The target is an SMI1/KNR4 family protein from Pseudomonadota, possibly a single domain of it.

Target sequence: MSFIDKLIAAGLNQERPIAGISEKEILDLERKENVTLPGSYRQFLEECGRSAGLFQRDADFFYPAIRKLKEELKEMLKEERLEFDLPRNAFVFGAYQGCQYCLFFCDGNDDPPVYLITDAGGAAVKISENFSGYVEKAICEYRGAFMRVNAIGLEG

The starting design is a 66-residue minibinder with three helices: MENKKERKKLLYGVISFYFYFKRFEIFAEKSGKSRGKVEEKSKKFFKRMFTGDEKKKAFKILKKIL

Modelled complex:
Amino acid sequence: MSFIDKLIAAGLNQERPIAGISEKEILDLERKENVTLPGSYRQFLEECGRSAGLFQRDADFFYPAIRKLKEELKEMLKEERLEFDLPRNAFVFGAYQGCQYCLFFCDGNDDPPVYLITDAGGAAVKISENFSGYVEKAICEYRGAFMRVNAIGLEG
Amino acid sequence: MENKKERKKLLYGVISFYFYFKRFEIFAEKSGKSRGKVEEKSKKFFKRMFTGDEKKKAFKILKKIL
Repeated sequence: MSFIDKLIAAGLNQERPIAGISEKEILDLERKENVTLPGSYRQFLEECGRSAGLFQRDADFFYPAIRKLKEELKEMLKEERLEFDLPRNAFVFGAYQGCQYCLFFCDGNDDPPVYLITDAGGAAVKISENFSGYVEKAICEYRGAFMRVNAIGLEG
Repeated sequence: MENKKERKKLLYGVISFYFYFKRFEIFAEKSGKSRGKVEEKSKKFFKRMFTGDEKKKAFKILKKIL
């Protein structure tokens, strides 16, 4: 099941289109960060890299914003005096309010583990064994959050 | 109908805070940081996101889902 199919099945295809980015835009990311992006993430970008409805709408998670996220993370680490040494092959694919960042390492793994680092300090921590599983779980969580919040809002 | 835009803004803000809080919880659990630090940073983010009457409405919803 594609990421598009999962988003539609979760009812997240609202407000914004589900739209991918071009090969040229993917190459722009790879050239800018001097990495080869994992296949699972490339698939996400092709299907949903520009926008994904309600999914991750609270985040910097889409092109072109993702072009700047590694630089933003480096700035946060410096400002907070955090000693985490960000590897050169790190690619930051998500950011939340300039305080929380999701990333993986471009090391040849086609579906790499996902890490989280925050302004609360310390090193990055693994939050998923692979990117595709991270996205699948996140889609379910967004569906659930929107369902619960909408139900409560209807109660008045 | 005129309140749909305001309601959507409130709901999106609540969802943003919900996931922001949950991400800090996961980070603290896996990194050994205290829950006091999670609460401190979450309170600062909540106050930045919601002001005035929105604060009470957001808090009411968040109490039910957190």

Helix 1 supplies most of the interface, running from a target helix bearing F146 and V149, past target Q100, to the target's L116–I127 strands and loop. Helix 2 reaches target Q97, D119 and A120, while helix 3 rests against target R148, V149 and I152. All structures and binding effects here are computed, and none has been tested experimentally. Each step modifies the incumbent, the best design so far, and is compared with it.

## Step 1: L11P, F24M

With L11P and F24M in helix 1, predicted affinity falls. Proline only grazes target V149, where leucine sat snugly, and probably strains the helix. Methionine retains target Q100 and T118 but loses A120. Neither change is kept.

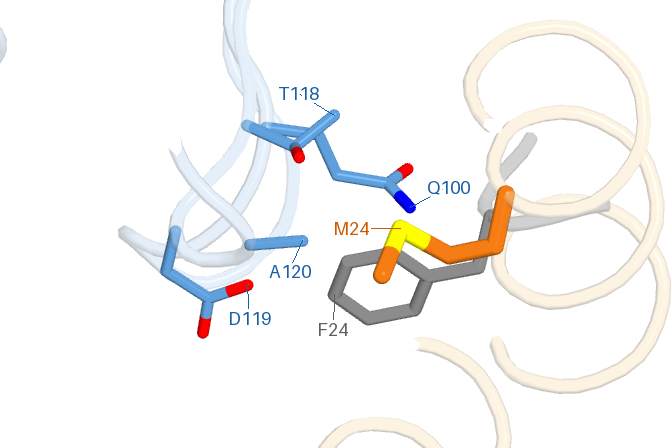
F24M near target Q100, T118 and A120, with the old side chain gray, the new one orange and target residues blue. In every panel, a dashed line is a polar contact in that particular model; some don't hold up in repeat predictions, and the text doesn't count them.

## Step 2: Y20Q, K30Y

The Y20Q/K30Y variant loses much of its modeled affinity. In helix 1, glutamine keeps the backbone hydrogen bond to target Q100 but gives up the ring's contacts with target Q97 and C99. Y30 covers target V125–I127 as lysine did, making the missing ring the likelier cause.

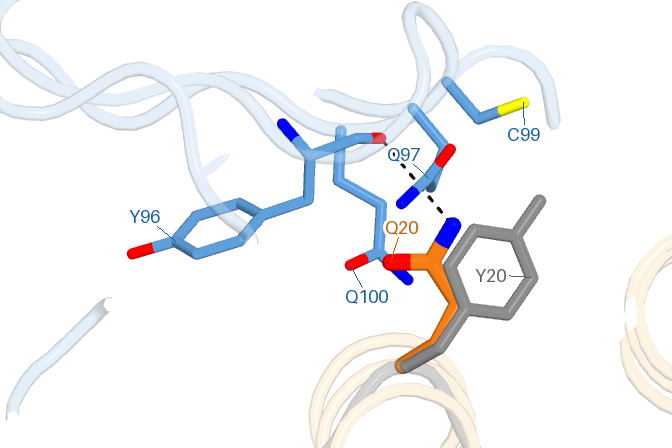
Y20Q beside target Q97, C99 and Q100.

## Step 3: R7L, K30E

Built with R7L and K30E, the design is predicted to be the weaker binder. Leucine, early in helix 1, hardly reaches target G153, on which arginine rested. The shorter, acidic E30 retains target V125 but loses K126 and I127, which may account for the decline.

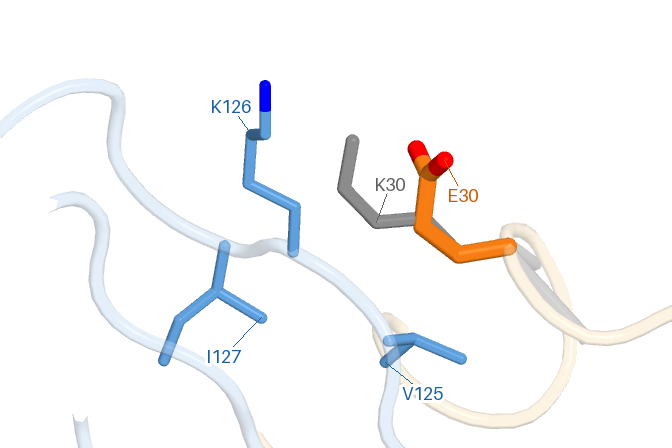
K30E beside target V125, K126 and I127.

## Step 4: F19M, R48H

Should F19M and R48H be adopted, the target is expected to be held about as tightly. Methionine preserves helix 1's hydrophobic contact with target E141 and Y142, and binder I15 picks up target A145 as position 19 leaves it. In helix 2, H48 brushes target Q97, whereas arginine had no lasting partner. The incumbent stays.

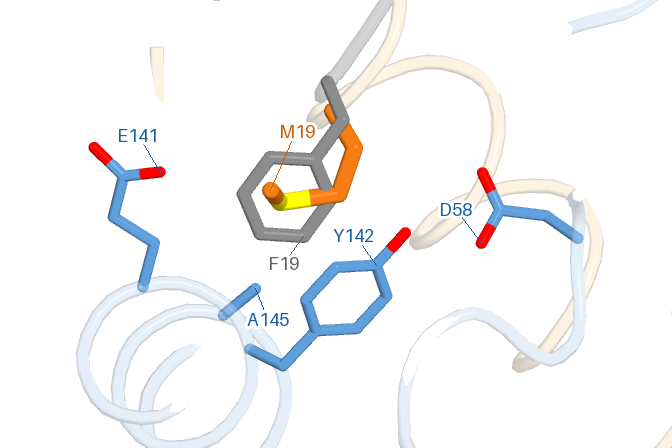
F19M among target E141, Y142 and A145.

## Step 5: R23Y, F24V

R23Y with F24V amounts to a large predicted setback. The variant cannot be placed reliably on the target, so its contacts are unknown. In the incumbent, R23 forms a salt bridge with target D58 and a hydrogen bond to target Q100. Tyrosine lacks the charge for that bridge, although valine, a poor helix former, may also contribute.

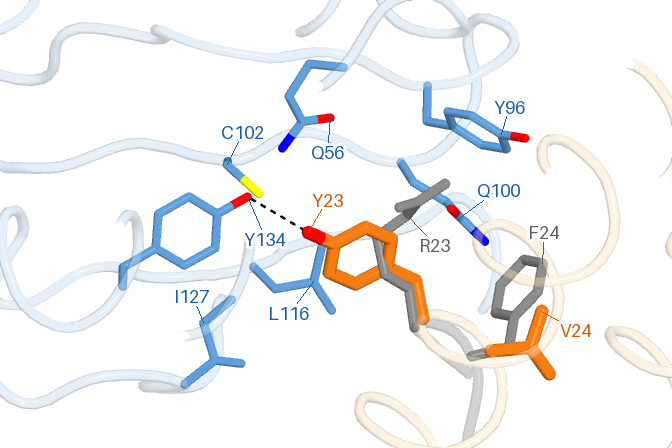
R23Y and F24V, with target Y96, Q100 and L116 among the residues drawn.

## Step 6: R7E, K41R

For R7E and K41R, binding is expected to hold. E7 lets go of target G153, suggesting that this contact is dispensable. In helix 2, arginine preserves lysine's positive charge and its salt bridge to target D119. The pair is not retained.

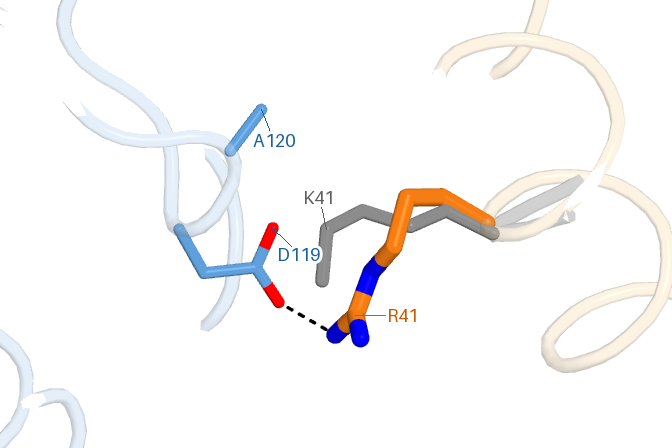
K41R beside target D119 and A120.

## Step 7: Y20F, F24L

When Y20F and F24L enter helix 1, predicted affinity rises. Phenylalanine reproduces tyrosine's contacts with target Q97, C99 and Q100, so the hydroxyl appears unnecessary. L24 sits more lightly than the old ring against target Q100, T118 and A120. The contacts do not explain the gain. Both changes enter the incumbent.

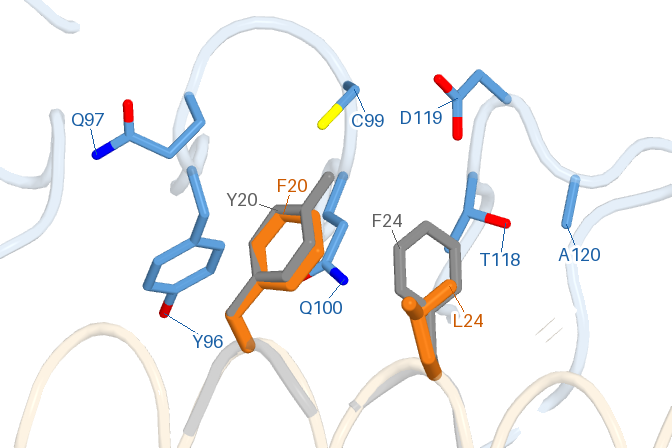
Y20F and F24L near target Q97, C99, Q100, T118 and A120.

## Step 8: Y18R, F20T

The Y18R/F20T variant loses affinity in the model. Y18 lay against target A145, whereas arginine brings a positive charge close to target R148. Threonine keeps the backbone hydrogen bond to target Q100 but sheds the ring's packing against Q97, C99 and Q100. Repulsion and lost packing are both plausible causes.

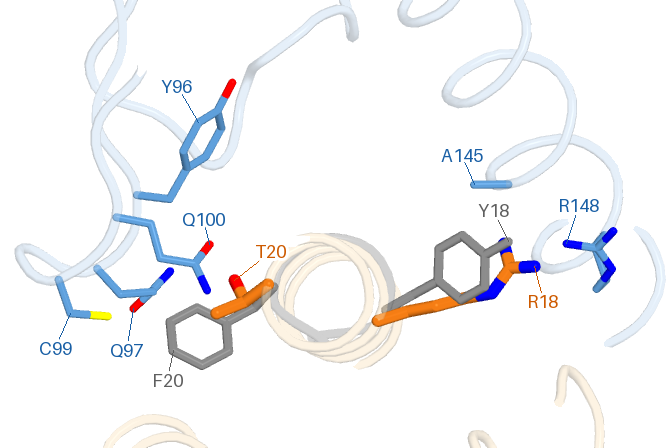
F20T and Y18R with target Q97, C99, Q100, A145 and R148.

## Step 9: R23K, I65Y

With R23K and I65Y, the design is a far weaker predicted binder. Lysine still lies against target Y96, Q100 and L116 but loses the hydrogen bond to Q100, suggesting that charge alone cannot replace arginine's guanidinium group. In helix 3, Y65 shifts its packing from target R148 to I152, and binder K64 loses its salt bridge to target E155. Either change could be responsible.

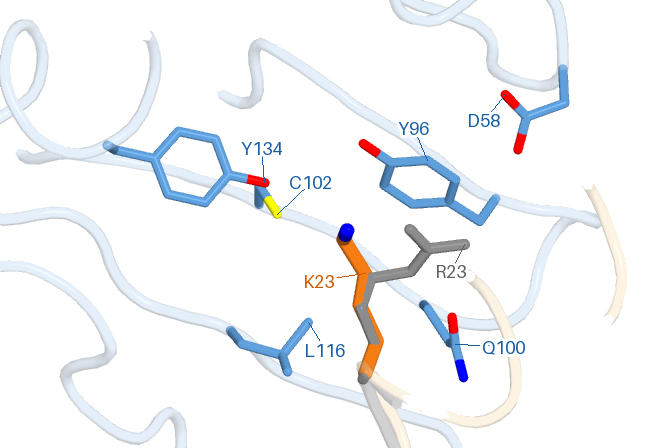
R23K among target D58, Y96, Q100 and L116.

## Step 10: I15W, K41N

Adopting I15W and K41N is expected to loosen the hold on the target greatly. Tryptophan leaves target A145 and V149 for L54, R57 and Y142, while keeping F146. Binder Y12 loses target F146, possibly through crowding. Neutral N41 replaces the salt bridge to target D119 with a hydrogen bond.

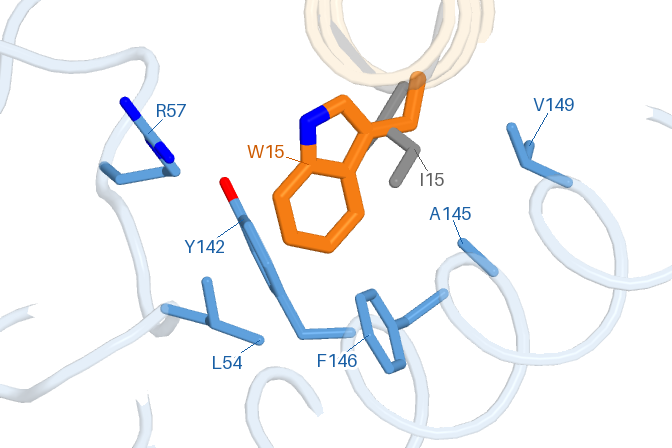
I15W among target L54, R57, Y142, A145, F146 and V149.

## Step 11: K33H, M49L

K33H with M49L is a predicted improvement. In the loop after helix 1, lysine merely leaned on target G121. Histidine hydrogen-bonds to the backbone of target A120 and G121, chemistry suited to a loop with so little side chain to grip. Position 49 in helix 2 stays off the interface, though an indirect effect remains possible. Both changes are carried forward.

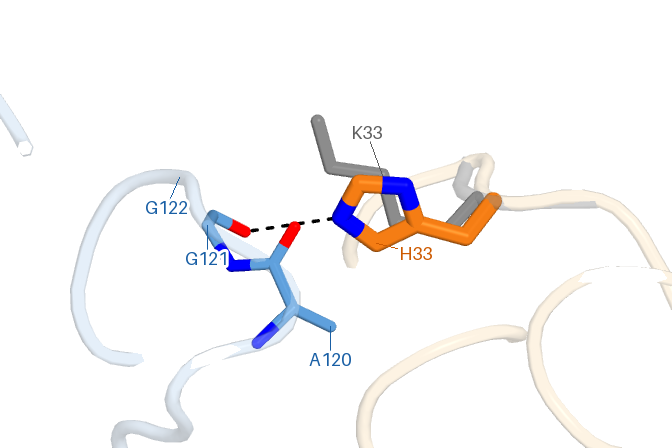
K33H at the target loop of A120, G121 and G122.

## Step 12: K43G, K60R

For K43G and K60R, the model expects little difference in binding. Neither lysine, in helices 2 and 3 respectively, engages the target consistently. Glycine adds no contact, and arginine only skims target G156. The incumbent stands.

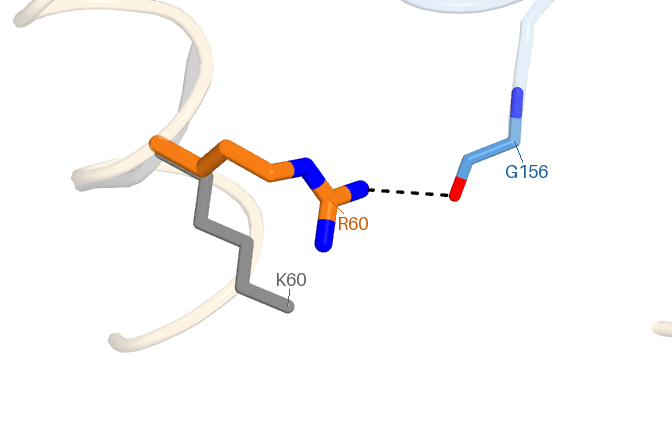
K60R near target G156.

## Step 13: Y12R, L24I

On introducing Y12R and L24I, predicted affinity holds. R12 turns tyrosine's hydrogen bond with target E15 into a salt bridge, but loses target L54 and F146 and approaches the like-charged target R57. These effects may cancel. I24 settles against target T118, which leucine only brushed. Neither is kept.

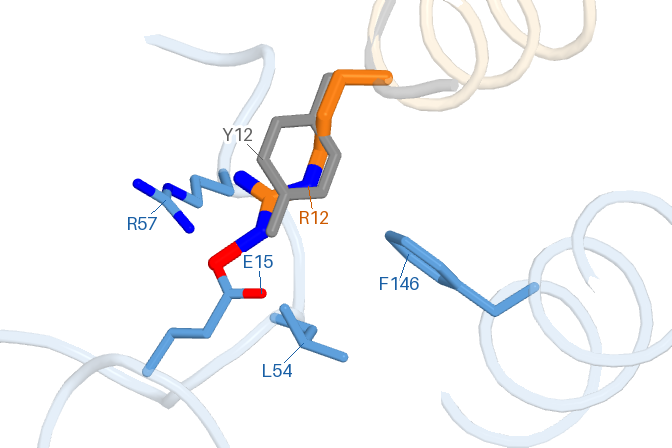
Y12R among target E15, L54, R57 and F146.

## Step 14: A28V, K60R

The A28V/K60R variant keeps roughly the same modeled affinity. Position 28 in helix 1 has no persistent partner as alanine or valine, and R60 again just reaches target G156. The incumbent is unchanged.

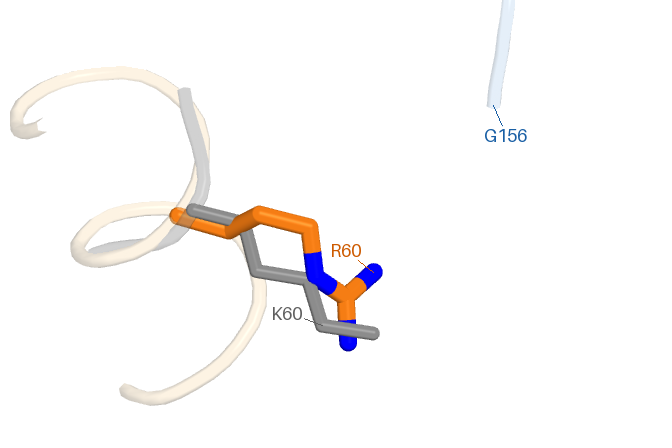
K60R alongside target G156.

## Step 15: I61V, K64E

With I61V and K64E in helix 3, the design is predicted to bind about as well. Valine keeps target V149 and I152 and adds L154. E64 rests against target I152 as lysine did, so this contact seems indifferent to charge. The changes are set aside.

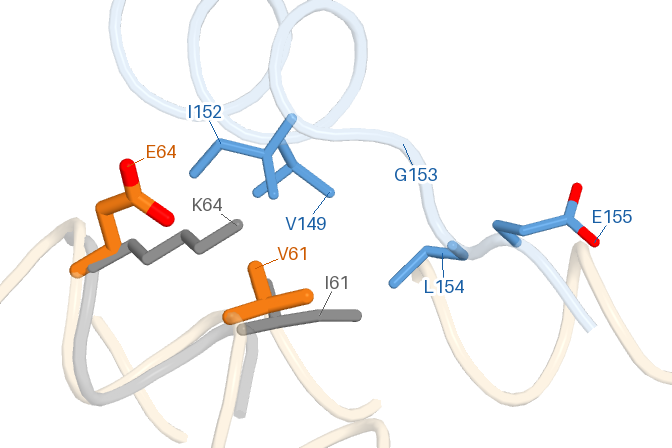
I61V and K64E near target V149, I152, L154 and E155.

## Step 16: Y12E, V14P

Should Y12E and V14P be adopted, the target is expected to be held far more weakly. Glutamate forms a salt bridge with target R57 but abandons target E15, L54 and F146. P14 loses valine's contact with target V149 and probably distorts helix 1. Since R12 also lost the hydrophobic contacts without a net penalty, proline or the missing E15 interaction is the likelier cause.

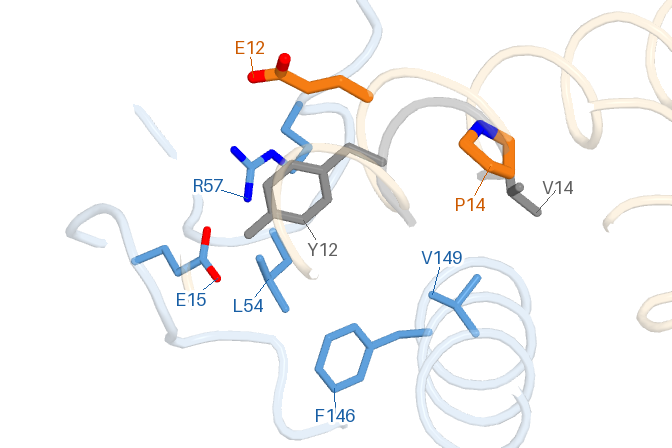
Y12E and V14P near target E15, L54, R57, F146 and V149.

## Final design

The best design carries Y20F, F24L, K33H and M49L. It has a confidently modeled interface and is predicted to bind more tightly than the start.

Final sequence: MENKKERKKLLYGVISFYFFFKRLEIFAEKSGHSRGKVEEKSKKFFKRLFTGDEKKKAFKILKKIL

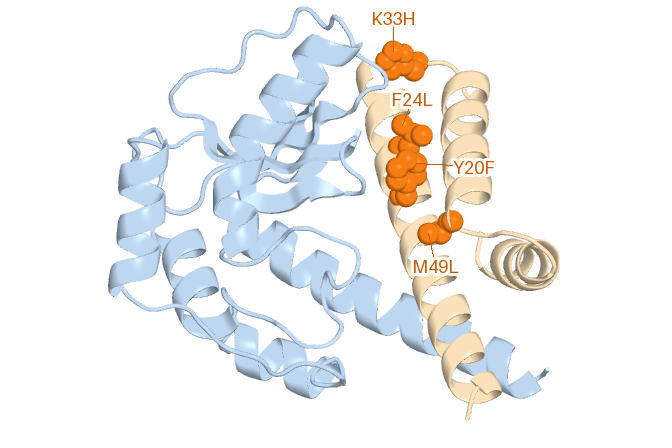
The final complex, with the target pale blue, the binder pale orange and side chains that differ from the start as orange spheres.

## What the target wants

Because changes came in pairs, individual preferences are inferences. The predictions favor an unbroken helix 1, with aliphatic binder residues 11, 14 and 15 against the target's F146/V149 surface. At its center they favor an aromatic ring at 20 over target Q97, C99 and Q100, and arginine at 23 for target D58 and Q100. Binder F27, never varied, covers much of the target's L116–V125 segment.

Around this core, the favored binder residues are a polar partner for target E15 at 12, lysine at 30, histidine at 33 for the target loop backbone, and a positive charge at 41 for target D119. Leucine or isoleucine suits 24, methionine is tolerated at 19, and 28, 43, 60, 61 and 64 accept the substitutions tried.

The predictions disfavor proline in helix 1, tryptophan at 15, small or flexible polar residues at 20, replacement of binder R23, and a positive charge at 18 beside target R148.